Interviewer: What surface does the binder cover on this target, a bacterial quercetin dioxygenase-like cupin family protein?

Designer: Mainly a strand-and-loop stretch near the C-terminus, plus neighbouring strands and a loop near the N-terminus. Every structure and binding outcome here is computed; none is measured in an assay.

Interviewer: The target sequence is: MPVVHGSTAPVFDLPNATFTGLASPSRGAKETCVWRTHVKPGAEPDEHSFDREEVVLAISGRAVALLDGVRHEIAAGDAVVIPAGTSFGLGNPYDEPFEAVAVLPVGATARMADGTTLVPAPAR

The starting antibody Fv is: VH: QITLKESGPTLVKPTQTLTLTCTVSGFSLTKFDVNWIRQPPGKALEWLGVIEQSGDTDYNAAFMSRLTITKDNSKNQVVLTMNNMDPVDTATYYCARLPNQLGFKTIDYWGQGTLVTVSS VL: DIQMTQSPSSLSASVGDRVTITCKASQDIGDKLAWYQQKPGKAPKLLIYDAEFHFTGVPDRFSGSGYGTDFTFTISSLQPEDIATYFCQQNYRLPYTFGQGTKLEIK

Predicted complex (target, then binder):
């Protein structure tokens, strides 16, 4: 299926965020995963790293990106390039939601702060 | 190293209240959910409930009238309270971690479990 | 509640054998199925999540497959240390529910 319709895409609810799965192997992509990220107001960052490069494109609102512990403010229209192996987390200390698109190669594996590895749900 | 360890009484009389403490190490209760699961002798595992990183709880409807899960993030402790124990509640009780991050919703690390016997 | 029916209940095989265990859900659970290994007196260990993905440190001889209601767990070449009880668990809907387990022994 060449078109993944966002209105019927799978939604993955987290305590402070929601992922909407768009492009992934289970939805027809062979090389690139794409999902939407909605980050609630007040969300604290959850740090993790990927073994591949990730790009996060801000669509609306503002957020704080932590890259290897360094704080960067981001706003709509900005892109964050996260190199492989870089610790990354998104927080939203503001009072409006933050919307972004995440882009990641197929087969990339996340490493959590405690060393646990997994494939993110929207990338499957 | 990620660990969870259950502690509390191993023998409880019928009608008494069971209190079990899960002490965690290697992760923060502000970032991970903790579940309680039990296994009666010779039977399948039964999920009892979860306390989420936020402090929100969900309980199995079969137990929710007598079950409370609480936590203290600063002490790394999760507490199971189960009222009105009956001999059918004899089981090994486990606490277990659920990352609930990046869409990962699978229980990954379990405690060793503690056998609780309910008899007079 | 979603019922998980696991077969066989026990199994005896030789080192090097291919071992297959099945798990059937009473309704469509997509890929929301995990496989656990539990040795006597020990905590359960996660092997496979979301039907097919290896958890951290899991040897390649373990694999999982399936979607919807029918799931398979395979050990491609049985090793002596694989003596354990294996069980499936669905995490599609609360309450989470578990298969009855398969006790694996080596001849």
């Amino acid at each position: 299926m060449p078109v993944v319709h966002g209105s019927t895409a799978p939604v993955f609810d987290l305590p402070n965020a929601t992922f909407t799965g768009l492009a992934s192997p289970s939805r027809g992509a062979k090389e690139t995963c794409v999902w939407r990220t909605h980050v609630k107001p007040g969300a604290e960052p959850d740090e993790h790293s990927f073994d591949r490069e990730e790009v996060v494109l801000a669509i609306s609102g503002r957020a704080v990106a932590l890259l290897d512990g360094v704080r960067h403010e981001i706003a709509a229209g900005d892109a964050v390039v996260i190199p492989a192996g870089t610790s990354f987390g998104l927080g939203n200390p503001y009072d409006e939601p933050f919307e972004a698109v995440a882009v990641l190669p197929v087969g990339a594996t996340a490493r959590m702060a405690d060393g646990t590895t997994l494939v993110p749900a929207p990338a499957r | 190293q990620i660990t969870l360890k259950e502690s509390g009484p191993t023998l409880v009389k019928p009608t008494q209240t069971l209190t079990l403490t899960c002490t965690v190490s290697g992760f923060s209760l502000t970032k991970f959910d903790v579940n309680w699961i039990r296994q009666p002798p010779g039977k399948a595992l039964e999920w009892l409930g979860v306390i989420e990183q936020s402090g929100d709880t969900d309980y199995n409807a079969a137990f929710m009238s007598r079950l409370t899960i609480t936590k203290d993030n600063s002490k790394n402790q999760v507490v199971l309270t189960m009222n009105n124990m009956d001999p059918v509640d004899t089981a090994t009780y486990y606490c277990a971690r659920l990352p609930n991050q990046l869409g990962f919703k699978t229980i990954d690390y379990w405690g060793q479990g503690t056998l609780v016997t309910v008899s007079s | 509640d979603i019922q998980m029916t696991q077969s066989p209940s026990s199994l005896s095989a030789s080192v090097g054998d291919r071992v297959t265990i099945t798990c059937k859900a009473s309704q469509d659970i997509g890929d929301k199925l995990a496989w656990y290994q539990q040795k006597p007196g020990k905590a359960p260990k996660l092997l496979i999540y979301d039907a097919e993905f290896h958890f951290t440190g899991v040897p390649d001889r373990f694999s999982g497959s399936g979607y919807g209601t029918d799931f398979t767990f395979t050990i491609s070449s049985l090793q002596p240390e694989d003596i354990a009880t294996y069980f499936c668990q669905q995490n599609y809907r609360l309450p989470y529910t578990f298969g009855q387990g398969t006790k694996l022994e080596i001849k």

How are residues named?

Designer: Numbering is sequential along each chain, not by an antibody scheme. Binder residues are marked heavy-chain or light-chain, and the residues they contact are the target's. Each trial is compared with the parent sequence, the best design so far.

Interviewer: Heavy-chain Y109N replaces a CDR-H3 tyrosine that grazes Thr116. Does predicted binding improve?

Designer: No, it is neither better nor worse, so the parent sequence stays. Asparagine makes no lasting contact, and the ring probably contributes little.

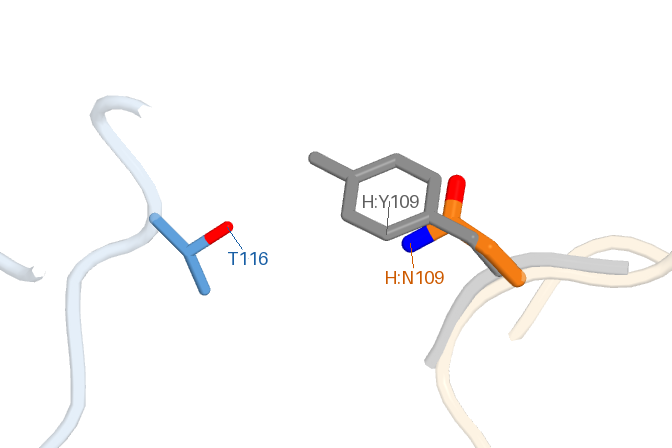
Heavy-chain Y109N beside target Thr116, with the old side chain gray, the new one orange and the target blue. Here and below, any dashes link polar atoms that lie close in one sampled model; the text counts only contacts that most of the models share.

Interviewer: Heavy-chain K105F and D108H come with light-chain Y49R. The lysine hydrogen-bonds to Asp13's backbone, the aspartate brushes Thr116, and the framework tyrosine rests against Leu118 and Arg124 while bonding to Val119's backbone. Stronger or weaker?

Designer: Far weaker in the prediction, with no reliable placement on the target. Arginine near Arg124 may be repelled, but the changes cannot be separated.

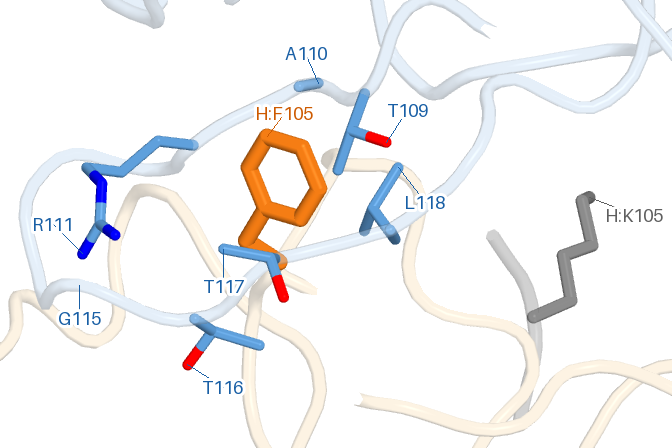
Heavy-chain K105F laid onto the parent pose, with target Arg111, Thr116 and Leu118.

Interviewer: Heavy-chain L102D accompanies light-chain Y49F. The CDR-H3 leucine sits among Phe19, His48, Leu118 and Pro120, its backbone bonded to Ala121's. I claim this binds better. Agree?

Designer: Disagree; it is predicted to bind far worse, and its position is uncertain. Burying a charge in that largely hydrophobic pocket is probably costly, and the light chain also loses a hydroxyl.

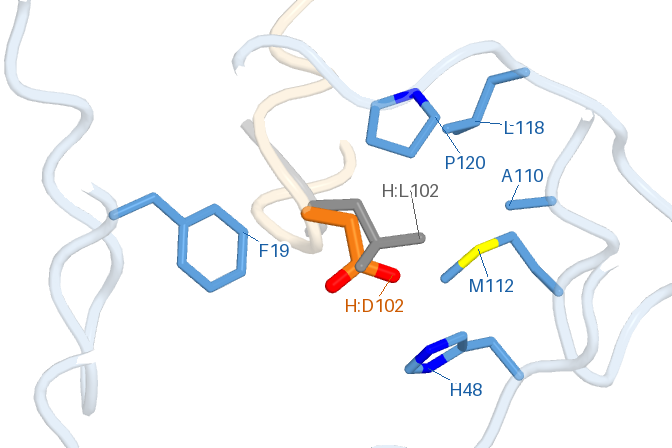
Heavy-chain L102D laid onto the parent pose, among target Phe19, His48 and Leu118.

Interviewer: Heavy-chain N100H, G103P and D108I alter CDR-H3. The asparagine lies against Pro15, the glycine skims Leu14, Phe19 and Ala121, and the aspartate brushes Thr116. An improvement?

Designer: No, a large predicted regression, without dependable contacts to inspect. Proline might forbid a loop shape that glycine allows.

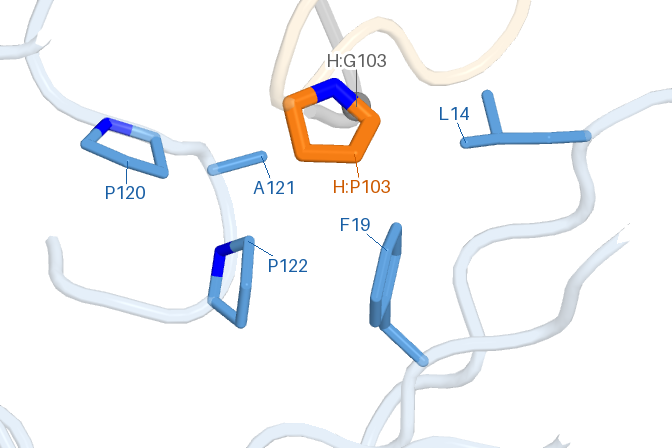
Heavy-chain G103P near target Leu14, Phe19 and Ala121.

Interviewer: Heavy-chain L102I changes the pocket leucine, alongside light-chain D50R and F53L in CDR-L2. The aspartate forms a salt bridge with Arg124, and the phenylalanine covers Val119 and Arg124. Stronger or weaker?

Designer: Much weaker, as modelled, with no trustworthy pose. Turning a salt bridge into two facing positive charges is one plausible cause.

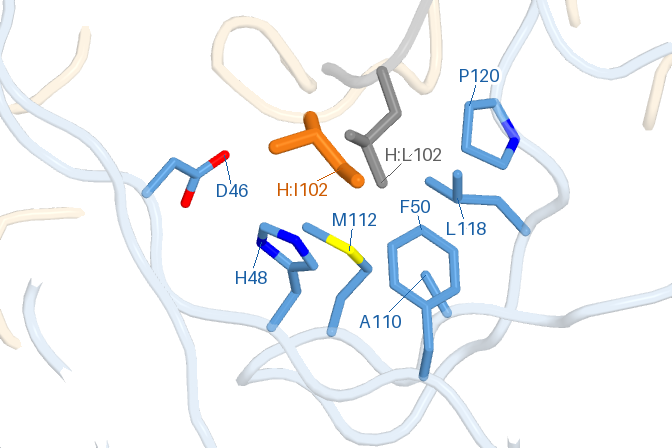
Heavy-chain L102I among target His48, Phe50 and Met112.

Interviewer: Take heavy-chain F32Y, N100T and G103R. The CDR-H1 phenylalanine just reaches Asp114, the asparagine meets Pro15, and the glycine skims Leu14, Phe19 and Ala121. Would you agree this binds better?

Designer: No, computed binding is far worse, and the arrangement is unresolved. There may be no room for arginine where glycine sits.

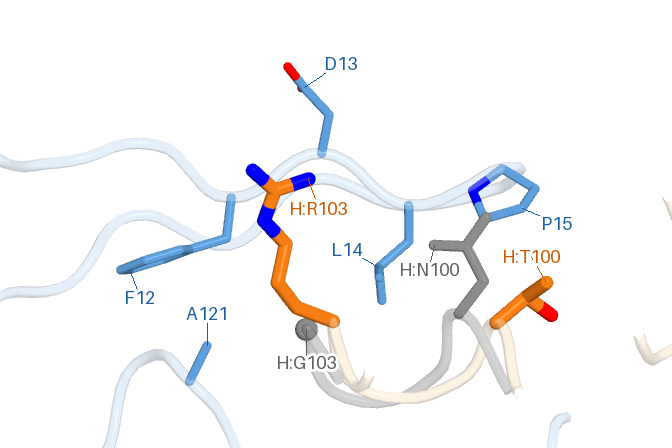
Heavy-chain G103R and N100T near target Leu14, Pro15 and Ala121.

Interviewer: Heavy-chain R97K, N100L and D108L replace a CDR-H3 arginine that pairs with Asp114 and hydrogen-bonds to Thr116, plus the residues touching Pro15 and Thr116. Does binding improve?

Designer: No, it is predicted to fall sharply. No credible pose shows why, though swapping two polar residues for leucines could unsettle the loop. The parent sequence is still the starting one.

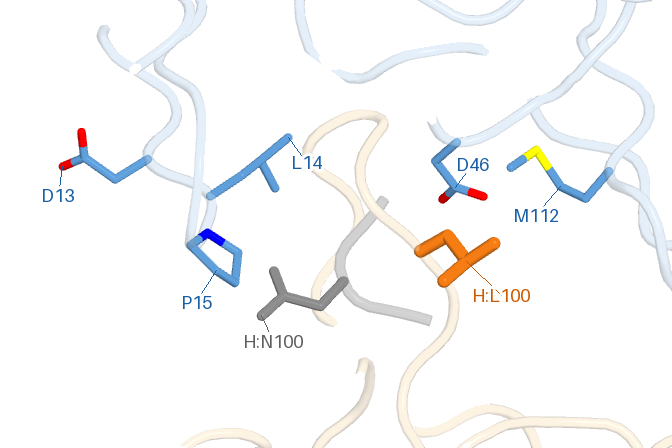
Heavy-chain N100L near target Asp13, Leu14 and Pro15.

Interviewer: Heavy-chain Q101Y replaces a CDR-H3 glutamine lying against Met112. Stronger or weaker?

Designer: Stronger in the prediction, and it becomes the parent sequence. Tyrosine keeps Met112, reaches Leu118 and hydrogen-bonds to Asp114. A ring with a polar tip seems to suit this hydrophobic patch and its acidic edge. That apparently outweighs three losses: the heavy-chain Lys31 salt bridge to Asp46, and the hydrogen bonds from heavy-chain Arg97 and Lys105.

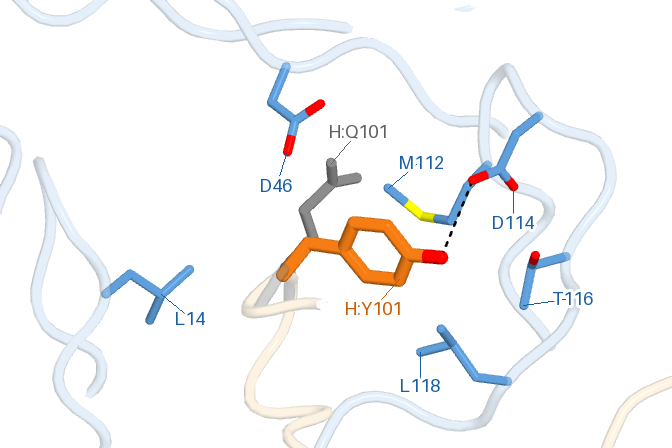
Heavy-chain Q101Y with target Met112, Asp114 and Leu118.

Interviewer: Heavy-chain R97H changes Asp114's salt-bridge partner, and light-chain Y49I removes the ring contacting Leu118, Val119 and Arg124. Suppose I call this a better binder?

Designer: I disagree; it is expected to bind far worse and cannot be placed with confidence. Histidine, shorter and mostly neutral, probably cannot maintain the salt bridge.

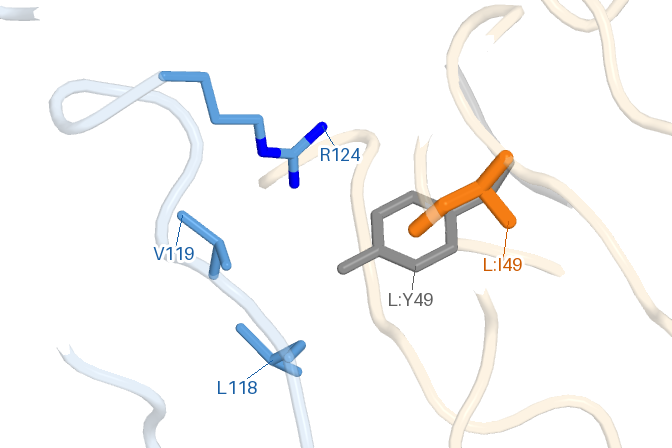
Light-chain Y49I laid onto the parent pose, near target Leu118, Val119 and Arg124.

Interviewer: Heavy-chain L102F and F104V come with light-chain L94Y. The first occupies the pocket, now also touching Met112; the second leans on Leu118; the third, in CDR-L3, has no stable contact. An improvement?

Designer: Yes, a predicted improvement, and all three carry forward. Heavy-chain Phe102 keeps the leucine's contacts and adds Trp35, Phe50 and Ala110. The valine meets Ala121, while the new tyrosine stays unengaged. Elsewhere, heavy-chain Tyr101 gains Thr116 and light-chain Asp50 settles against Arg124. Fuller pocket filling is the likeliest explanation, though no trial isolates it.

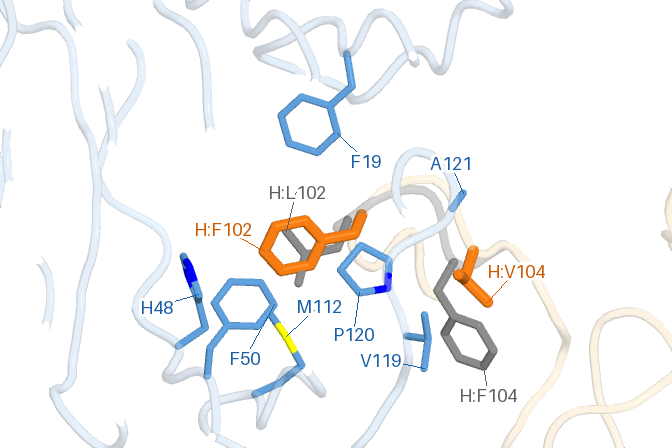
Heavy-chain L102F and F104V with target Phe19, His48, Phe50 and Ala121.

Interviewer: In CDR-H2 come heavy-chain Q53Y, S54D and D58H. Only the glutamine has a steady partner, Pro15. Stronger or weaker?

Designer: Neither; modelled binding is about level, and the parent sequence stays. Tyrosine also rests on Pro15 and the others gain no partner, so the interface seems little altered.

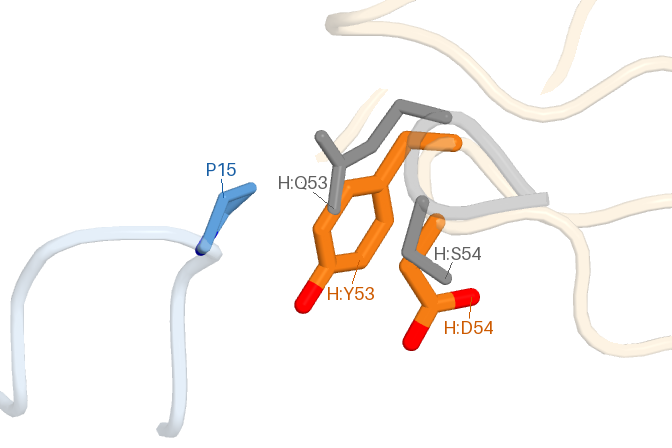
Heavy-chain Q53Y and S54D with target Pro15.

Interviewer: Light-chain H54R changes a CDR-L2 histidine with no persistent contact. My claim is better binding. Agree?

Designer: Disagree; the prediction is about equal, and the change is not kept. Arginine finds no partner either, presumably lying too far away.

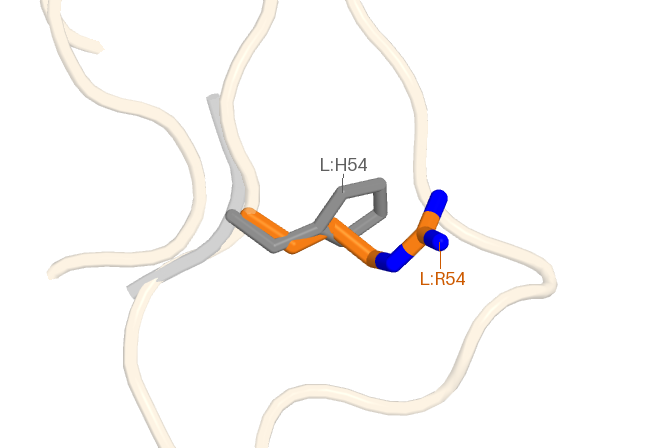
Light-chain H54R, with no target residue close enough to draw.

Interviewer: Consider heavy-chain N100R, Y101M and F102Y. The asparagine now hydrogen-bonds to Asp13's backbone, the tyrosine contacts Met112, Asp114, Thr116 and Leu118, and the phenylalanine fills the pocket. Is this an improvement?

Designer: No, a large computed regression. Arginine lies on Pro15 without the backbone bond. Methionine touches Asp46, His48 and Met112, giving up the Asp114 bond. The pocket tyrosine gains a hydrogen bond to His48 but loses Met112, and heavy-chain Val104 leaves Ala121. One new bond apparently cannot repay those losses.

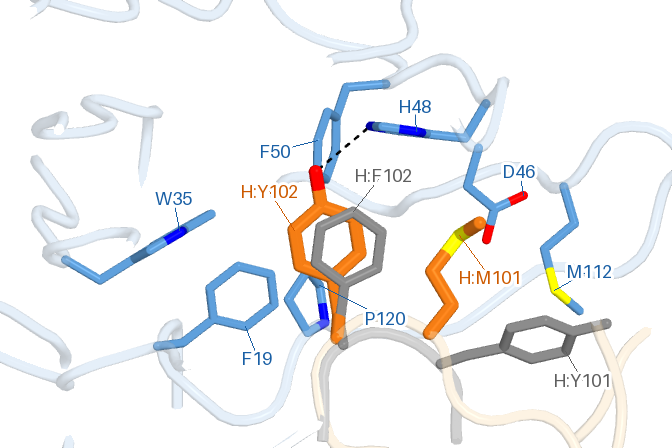
Heavy-chain F102Y and Y101M among target Asp46, His48 and Met112.

Interviewer: Heavy-chain R97Q and N100Y join light-chain F53R. The old residues engage, respectively, Asp114, Asp13's backbone, and Val119 with Arg124. Stronger or weaker?

Designer: Far weaker by prediction, with no dependable pose. Glutamine cannot form the salt bridge, and arginine may repel Arg124; either could contribute.

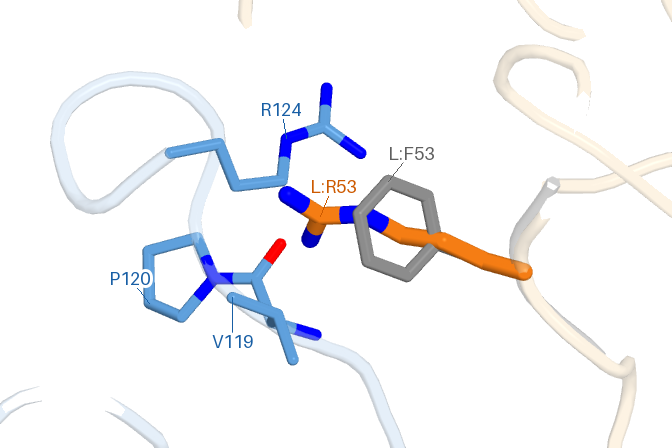
Light-chain F53R laid onto the parent pose, beside target Val119, Pro120 and Arg124.

Interviewer: Heavy-chain F32Y, Y101R and V104F replace a now unengaged phenylalanine, the tyrosine bonded to Asp114, and the valine on Ala121. I say it binds better. Agree?

Designer: Disagree; predicted binding is far worse. Heavy-chain Tyr32 bonds to Asp114, the arginine pairs with Asp46 and touches Met112, and heavy-chain Phe104 meets Leu118. But heavy-chain Phe102 loses Trp35 and Ala110, and heavy-chain Asn100 loses its bond. New polar contacts seem not to compensate for a less deeply seated loop.

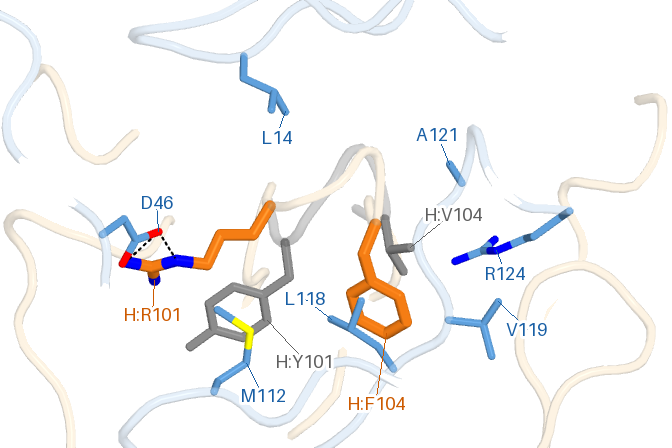
Heavy-chain Y101R and V104F with target Asp46, Met112 and Leu118.

Interviewer: Heavy-chain R97K changes Asp114's partner, and light-chain Y49V removes the tyrosine touching Leu118 and bonded to Val119's backbone. Does binding improve?

Designer: Yes, it is predicted to, and both changes are kept. Lysine preserves the salt bridge, while valine has no stable contact. Light-chain Phe53 loses Val119, and heavy-chain Asp108 comes near the like-charged Asp114. These contacts do not explain the gain.

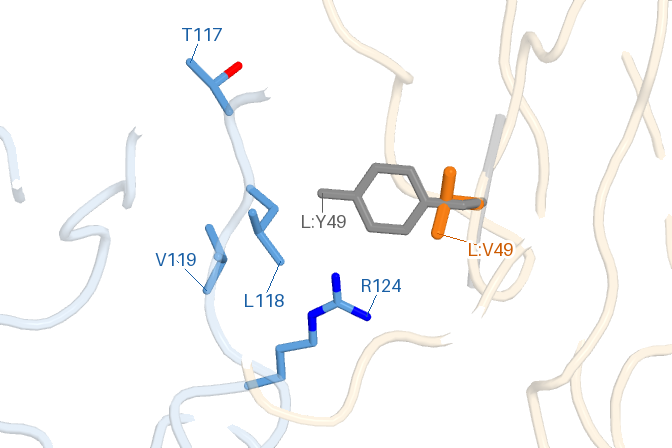
Light-chain Y49V with target Leu118, Val119 and Arg124.

Interviewer: Which design is best overall?

Designer: The one carrying heavy-chain R97K, Q101Y, L102F and F104V with light-chain Y49V and L94Y. It is predicted to bind far better than the start, with a confidently modelled interface.

Its sequence is: VH: QITLKESGPTLVKPTQTLTLTCTVSGFSLTKFDVNWIRQPPGKALEWLGVIEQSGDTDYNAAFMSRLTITKDNSKNQVVLTMNNMDPVDTATYYCAKLPNYFGVKTIDYWGQGTLVTVSS VL: DIQMTQSPSSLSASVGDRVTITCKASQDIGDKLAWYQQKPGKAPKLLIVDAEFHFTGVPDRFSGSGYGTDFTFTISSLQPEDIATYFCQQNYRYPYTFGQGTKLEIK

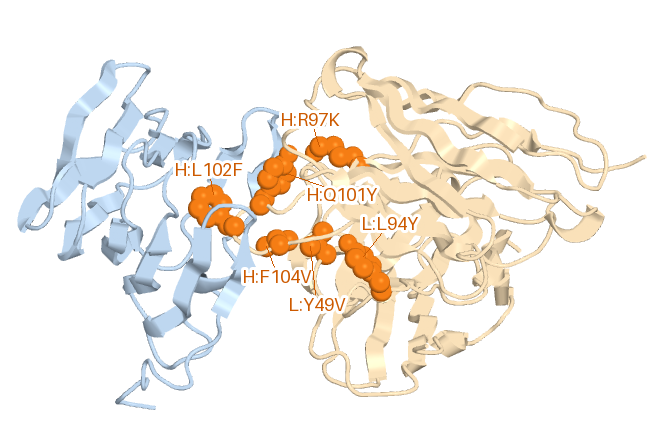
The whole final complex, target pale blue and binder pale orange, with side chains that differ from the start as orange spheres.

Interviewer: So what does this target want from a binder?

Designer: The predictions favor an interface centred on CDR-H3. Heavy-chain 102 suits a nonpolar aromatic ring in the pocket lined by Phe19, Trp35, His48 and Phe50, accompanied by a small hydrophobic residue at heavy-chain 104. Heavy-chain 101 suits tyrosine, covering Met112 and Leu118 while bonding to Asp114; that is the only gain traced to a single change. Around them, the predictions favor a positive charge at heavy-chain 97 for Asp114, heavy-chain Asn100 for Asp13's backbone, light-chain Asp50 and Phe53 against Arg124, and light-chain Thr56 bonding to Thr117.

They disfavor charge in the pocket, positive residues facing Arg124, proline or arginine at heavy-chain 103, and replacing heavy-chain Asn100 or Tyr101, although each warning rests on changes made in combination.